User: A glutamate juts from a target helix, beside an exposed strand. What can a minibinder do with a site like that? The target is an alpha/beta fold hydrolase from Streptococcus uberis, possibly just one domain.

Target: MLFHTKSGHHIYYEVHGKGKAIVCFHGNGQSVSYFKPQLPLAAAFQLILIDTPGHGQSSPLKEKLTFAAIATEVKELLDSLDLEDYVLVGHSDGANLAVAFEMYIPKTSQECY

Starting binder: MPELLEVIAEIRLPDRTFIFAGPDTPRSRRAARRAERRLRRRYPDSTVFALEPGETLAEVLRQ

Predicted starting complex, target first:
């Protein structure tokens, strides 16, 4: 499935199963494929697998985005899904993204410009 | 049995939970503790569960 961000990017994501939502963030150089061995969990949970910008089937990037910028775009996607109570799972750089997403506090000096 | 993803830490907030997935190494545990400190500072009522080696994502989610 594709979600179109306000910046003009698109994010590819997959939804597997029903139940409590489990949002999975892959590490650098990975994609939704990293979490495919976890698909049996979809029998009891709703797995939401996300290709972050610059990875997999999401928008290619000419320049790397900061974790804060990536988190902002992912937040747009997750808000569109209207999730209430969910779990964030992060591997490697995906863990850093998950923390940035929860904080979703822009870097003060950079955002003021 | 499907290959299970090991997990290092679980941090619970009122409306969401963070799980940091392995491998279980000193570097990974330092990163999880740093994330815990950042989240506790913003959410002082958060709950952090230190996970035993070998705990899997499936096991933690059933709690």
């Amino acid at each position: 499935m594709l979600f179109h961000t306000k910046s003009g990017h698109h994010i590819y994501y997959e939804v597997h199963g029903k139940g409590k939502a489990i949002v999975c963030f892959h590490g650098n150089g990975q994609s939704v494929s990293y979490f495919k061995p976890q698909l049996p969990l979809a029998a009891a949970f709703q797995l939401i697998l996300i290709d972050t910008p610059g990875h997999g089937q999401s928008s290619p990037l000419k320049e790397k985005l900061t974790f804060a910028a990536i988190a902002t775009e992912v937040k747009e996607l997750l808000d569109s899904l209207d999730l209430e109570d969910y779990v964030l799972v992060g591997h490697s750089d995906g863990a850093n993204l998950a923390v940035a997403f929860e904080m979703y506090i822009p870097k003060t000096s950079q955002e003021c410009y | 049995m499907p290959e299970l993803l090991e997990v290092i830490a679980e941090i619970r907030l009122p409306d969401r939970t963070f799980i940091f997935a392995g491998p279980d190494t000193p570097r990974s545990r330092r990163a999880a503790r740093r994330a815990e400190r950042r989240l506790r500072r913003r959410y002082p009522d958060s709950t952090v569960f230190a996970l035993e080696p070998g705990e899997t994502l499936a096991e933690v989610l059933r709690q």

Model: That glutamate is E102. The binder's second strand pairs with the target's V87 to G90, and its helices and loops cover the surface on either side. Every structure and binding outcome here is computed, with no measurement behind it.

User: Are G22L, in a binder loop, and L57N, in its second helix, expected to raise affinity over the starting parent?

Model: No, a decrease is expected, and the variant cannot be placed reliably. G22 only grazes target Y34 and H91, while L57 rests against L41 and V89. Crowding at one position or polarity at the other could be responsible.

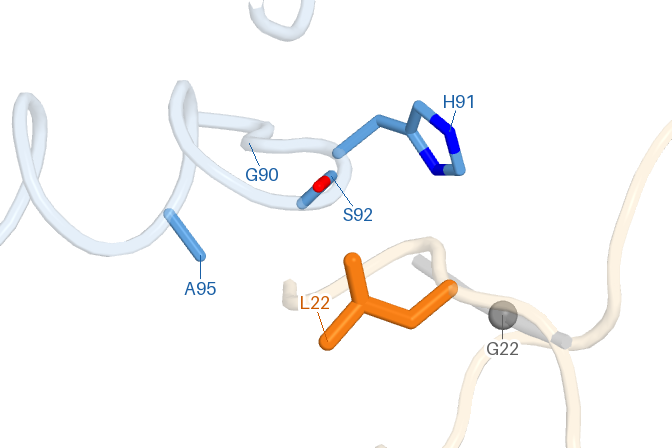
G22L overlaid on the parent's pose near target H91 and S92, with the old side chain gray, the new orange and target residues blue. Throughout, dashed lines are the polar contacts of just the one model drawn; the description keeps to bonds found in a majority of the models.

User: Are L13H, in the first strand, and the loop swap P23N beneficial, detrimental or neutral?

Model: Detrimental, by prediction, with no dependable pose. L13 leans on target E102 and P23 brushes H91, but the two swaps' effects cannot be separated.

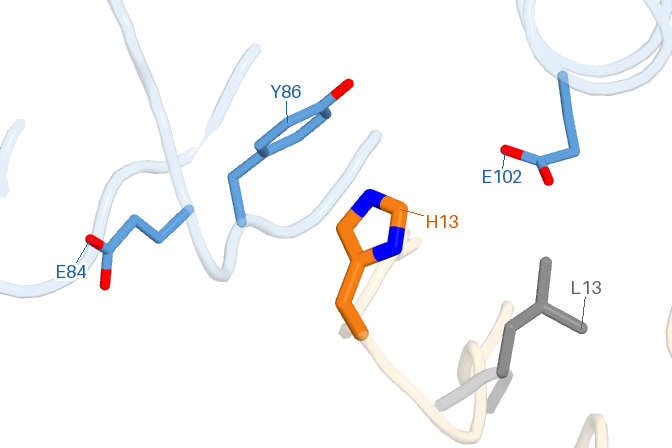
L13H overlaid on the parent's pose, with target Y86 and E102.

User: What is the expected effect of T17V, in the pairing strand?

Model: It is expected to diminish binding. T17 touches target V87 and makes a backbone hydrogen bond with L88. Valine is similar in shape, so the hydroxyl may matter, but the variant's placement is too uncertain to show how.

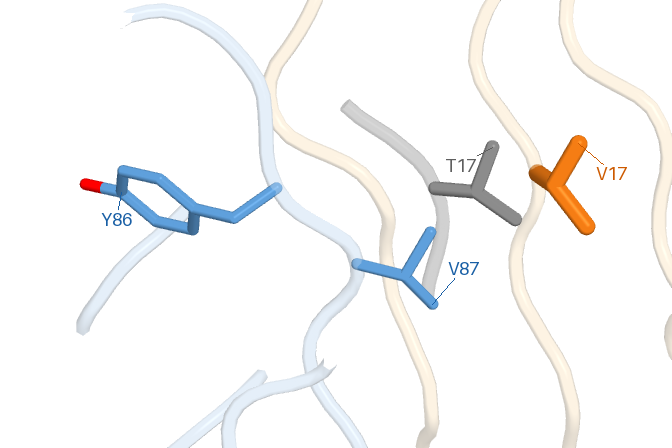
T17V beside target Y86 and V87.

User: Does the loop swap D15E enhance binding?

Model: No, predicted binding is diminished. D15 just skims target D85. Glutamate carries the same charge farther out, perhaps unwelcome near an acid, though no reliable pose confirms this.

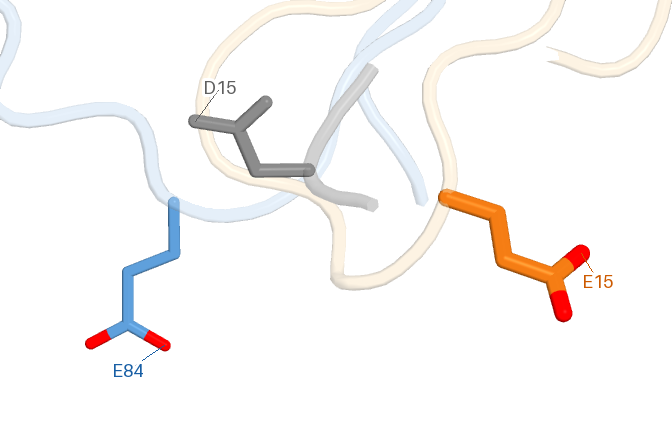
D15E overlaid on the parent's pose, near target E84.

User: Does F20Y, in the pairing strand, gain or lose affinity?

Model: It gains predicted affinity and becomes the parent. Phenylalanine meets target A95 and V99; tyrosine keeps only A95, while binder F18 picks up A95 and leaves E102. The hydroxyl shows no steady partner, so the gain is unexplained.

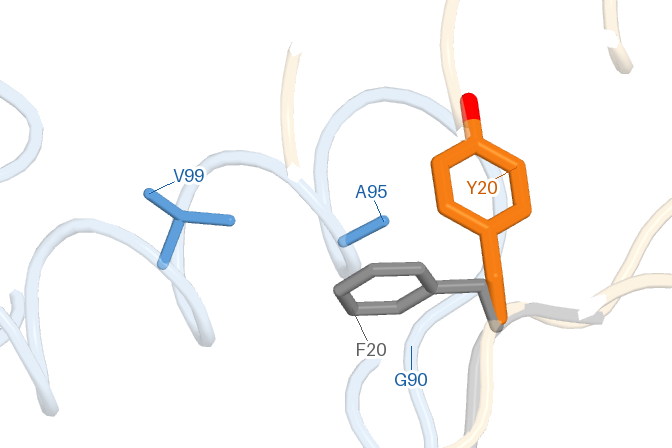
F20Y with target G90, A95 and V99.

User: Would R16G, on the same strand, beat the parent?

Model: Probably not; they are predicted to be even, and the parent stays. Glycine gives up a hydrogen bond to target Y86, a salt bridge to E102 and contact with L88. It also removes a positive charge near K107, which may offset those losses.

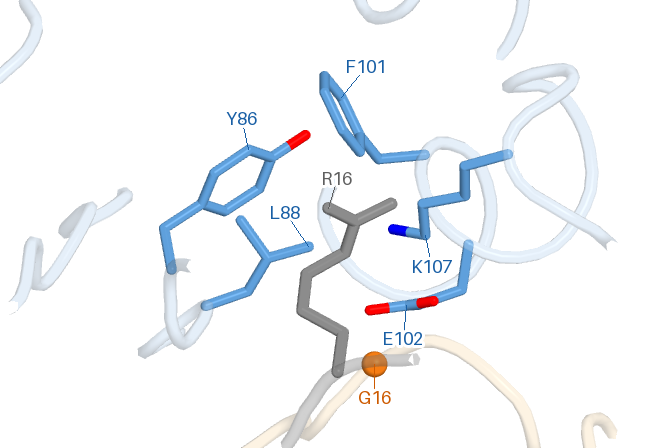
R16G with target Y86, L88, E102 and K107.

User: Are F18L, also on that strand, and K42 in place of R42, the first-helix swap R42K, expected to raise affinity?

Model: Yes, an increase is expected, and both carry forward. L18 keeps target L88 and A98, trading A95 and V99 for E102. K42 hydrogen-bonds to the backbone of M103 as well as E102. A lysine plausibly suits these helix carbonyls, but neither swap is isolated.

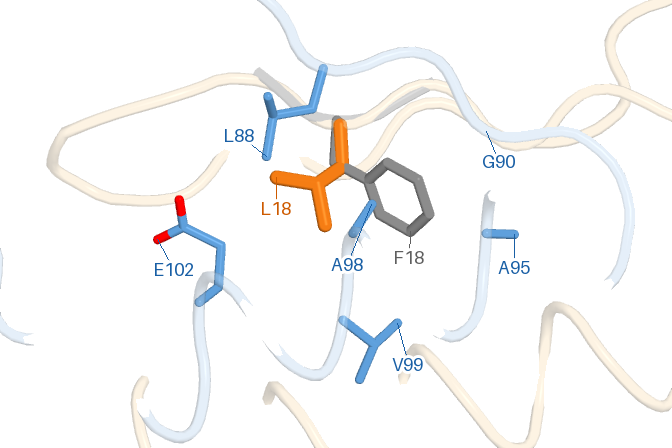
F18L with target L88, A98, V99 and E102.

User: How would you label E3R with L5F, in the opening loop?

Model: Strongly detrimental in the predictions, with no trustworthy pose. E3 hardly reaches target P37 and Q38, whereas L5 nestles among Y34, F35 and Q38. A rigid ring may fit poorly there, though either swap could contribute.

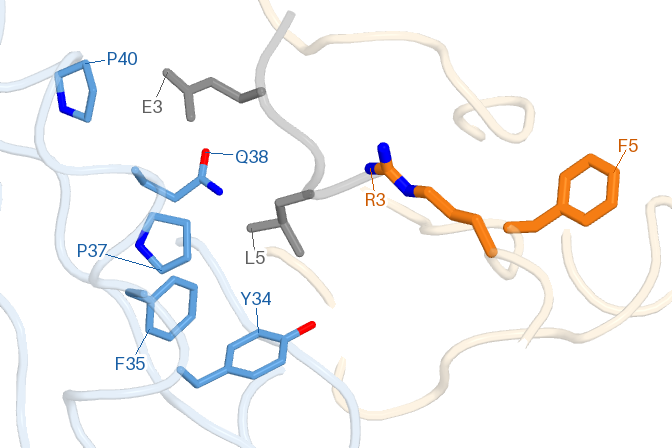
L5F and E3R overlaid on the parent's pose, with target Y34, F35 and Q38.

User: What should L39K and A58N, one in each helix, do?

Model: They are expected to diminish binding sharply, leaving the placement uncertain. L39 covers target V99 and M103, while A58 only brushes L41. Putting charge on that greasy patch is a plausible cause.

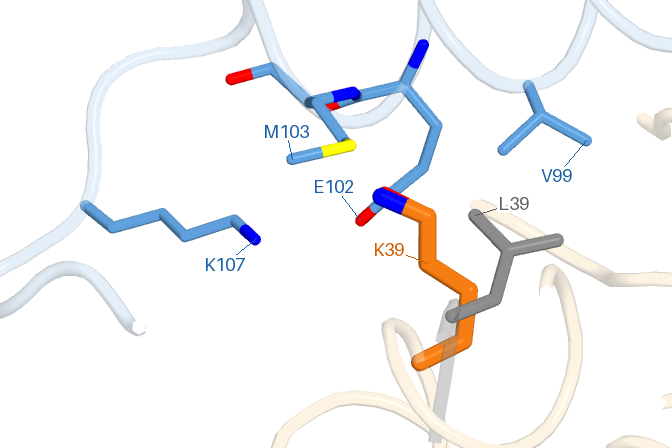
L39K with target V99, E102 and M103.

User: Is binding enhanced by the loop swaps D15R and G22A, with V48S in the third strand?

Model: Yes, enhanced in the model, and this becomes the parent. D15 sits near the like charge of target E102. R15 instead forms a salt bridge with E111, hydrogen-bonds to the P106 backbone and touches I105. A22 still grazes H91, and position 48 stays off the interface. Charge reversal is the likeliest contributor, though it is not isolated.

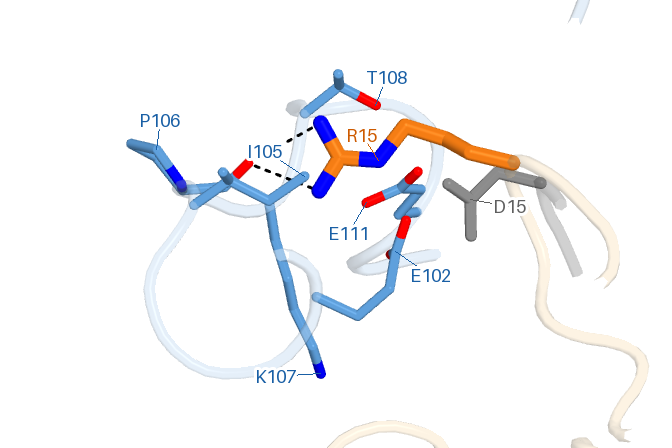
D15R with target E102, I105, P106 and E111.

User: Does the loop swap E55I gain or lose affinity?

Model: It gains, by prediction, and is kept. Neither residue steadily touches the target. Binder L5 newly reaches target H91, so the effect may be indirect.

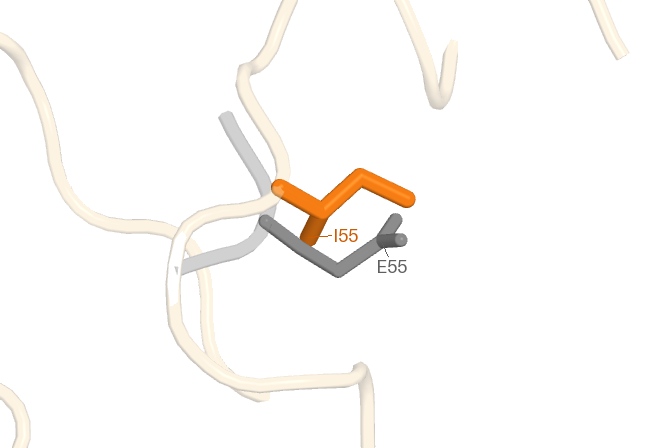
E55I, with no target residue close enough to draw.

User: Would P23V beat the parent?

Model: Probably not; a tie is predicted, so proline stays. Valine loses only faint contact with target H91 and S92.

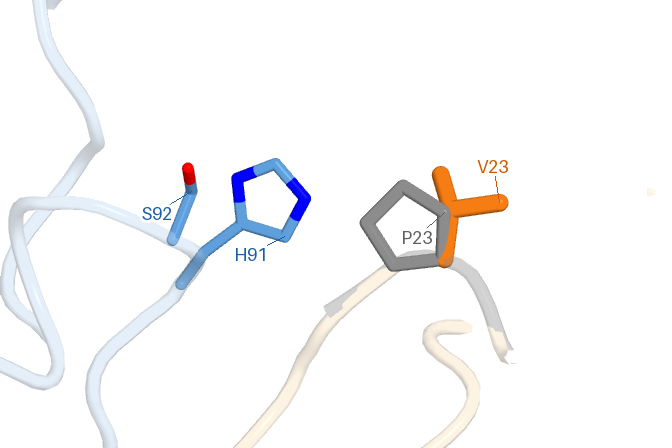
P23V near target H91 and S92.

User: Is P23E expected to raise affinity?

Model: No change is expected, and the parent stands. Glutamate also drops those faint contacts. Tolerating both grease and charge suggests this position contributes little.

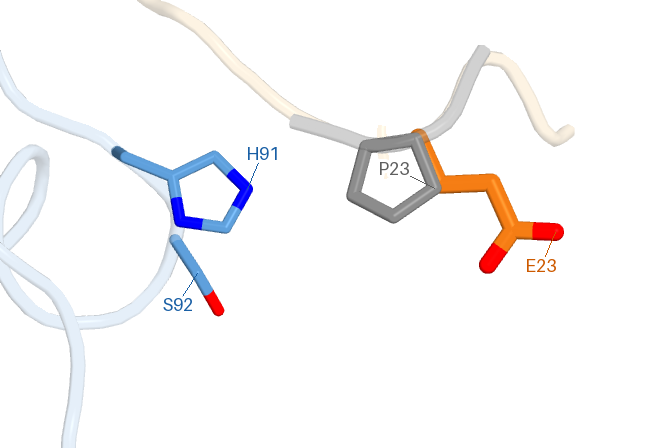
P23E near target H91 and S92.

User: Is L13M beneficial, detrimental or neutral?

Model: Neutral, as modelled, so leucine remains. Methionine lies against target E102 just as leucine does, a conservative exchange between nonpolar chains.

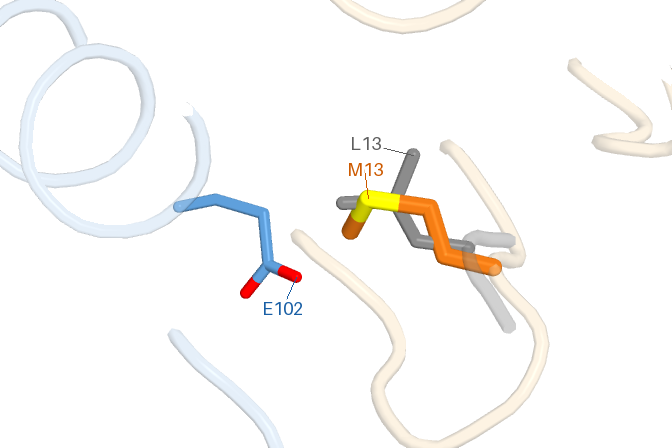
L13M beside target E102.

User: What is the expected effect of L57K?

Model: Binding is expected to fall steeply. Lysine still reaches target L41 and V89, but brings a charge to nonpolar neighbors, probably at the cost of shedding water. Binder I19 also loses target V87, and new contacts from Y20 do not compensate.

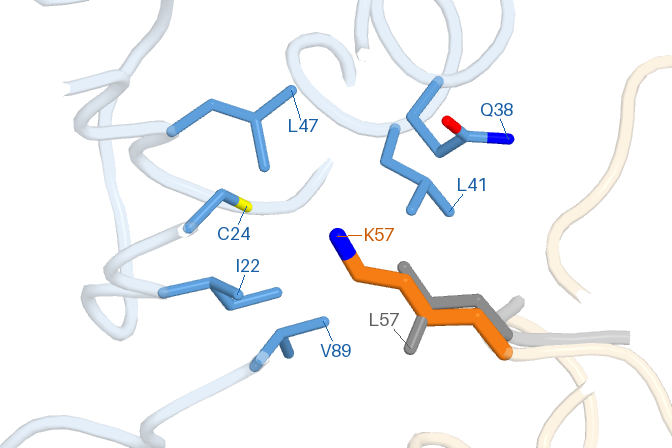
L57K with target I22, L41 and V89.

User: Do the loop swaps E3R, L4P and Y43F enhance binding?

Model: Yes, predicted binding is enhanced, making this the parent. Positions 3 and 4, previously almost uninvolved, both make backbone hydrogen bonds to target Y34; proline may steady the loop. F43 stays against E102 but loses tyrosine's hydrogen bond there and its contact with K107. Credit cannot be divided, but E3R's presence points suspicion for the earlier drop toward L5F.

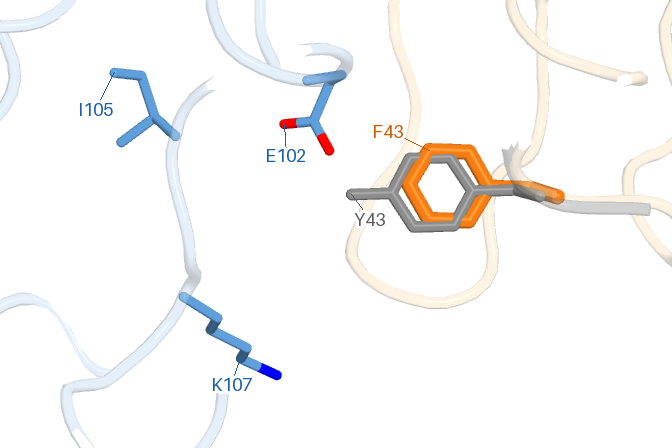
Y43F with target E102, I105 and K107.

User: Do the strand swaps E10I and T17V gain or lose affinity?

Model: They lose predicted affinity. Position 10 is off the interface either way. V17 keeps the backbone bond to target L88 but loses V87, and the opening loop's bonds to Y34 vanish. This agrees with the earlier round on T17V alone.

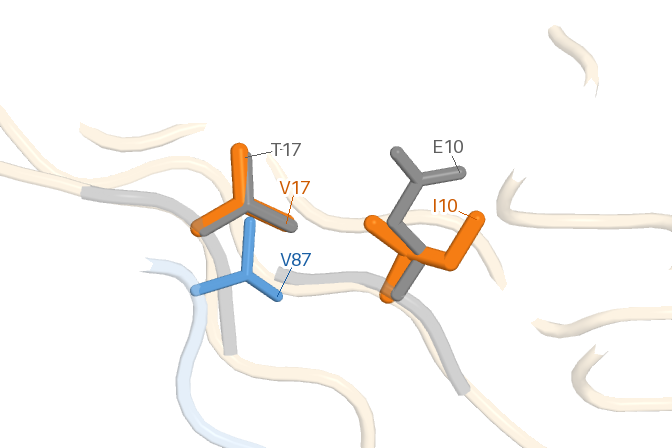
T17V and E10I, with target V87.

User: Would R16Q, with R38Q and K42R in the first helix, beat the parent?

Model: Probably not; it is predicted to fall short. Q16 reduces the salt bridge with target E102 to a hydrogen bond and loses the bond to Y86. Q38 trades a hydrogen bond to Y104 for contact with M103, while R42 adds a bond to the E102 backbone. The loop's bonds to Y34 also go. Since R16G is neutral in an earlier parent, the salt bridge alone is a doubtful explanation.

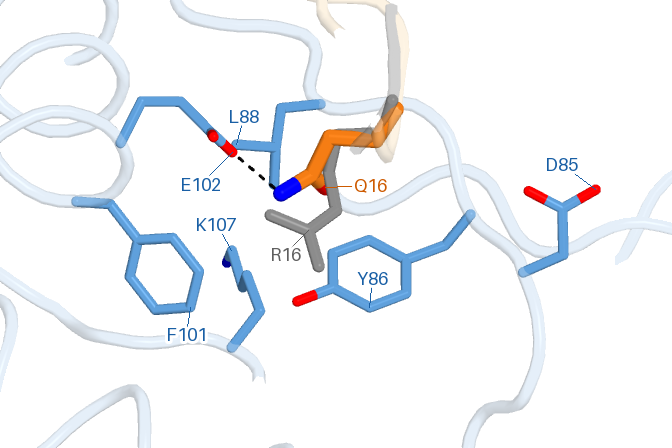
R16Q with target Y86, L88 and E102.

User: Which design comes out best?

Model: It carries E3R, L4P, D15R, F18L, F20Y, G22A, R42K, Y43F, V48S and E55I, and is predicted to bind far better than the start, with a confidently modelled interface.

Final binder: MPRPLEVIAEIRLPRRTLIYAAPDTPRSRRAARRAERRLRRKFPDSTSFALEPGITLAEVLRQ

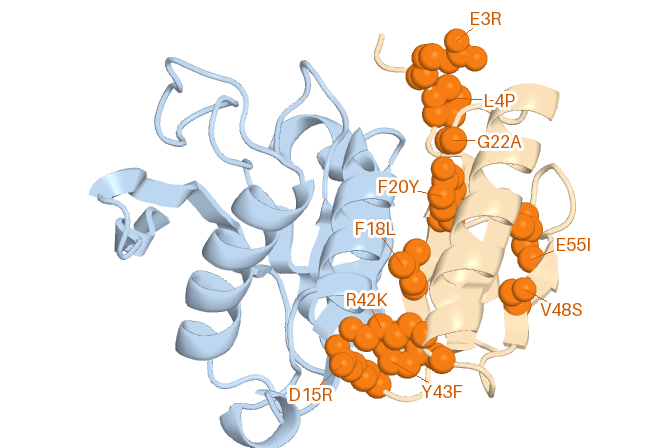
The final complex, with the target pale blue, the binder pale orange and changed side chains as orange spheres.

User: So what does this target want?

Model: The predictions favor a binder strand, residues 17 to 21, paired with the target's backbone from L88 to S92, with threonine at 17 and isoleucine at 19 over V87 and V89. Nonpolar side chains flank it: L5 at target Y34 and F35, L57 at L41 and V89, and L61 at I22 and F45. On the other side, L18, Y20 and L39 cover target A95, A98, V99 and M103.

Around target E102 and E111, they favor positive residues, notably arginine at binder position 15, with lysine at 42 bonding to the helix backbone. Position 23 is permissive, and 13 accepts leucine or methionine.

They argue against lysine at 57, valine at 17 and glutamate at 15. Less certainly, since those swaps come in pairs, they disfavor charge at 39 and a bulky ring at 5.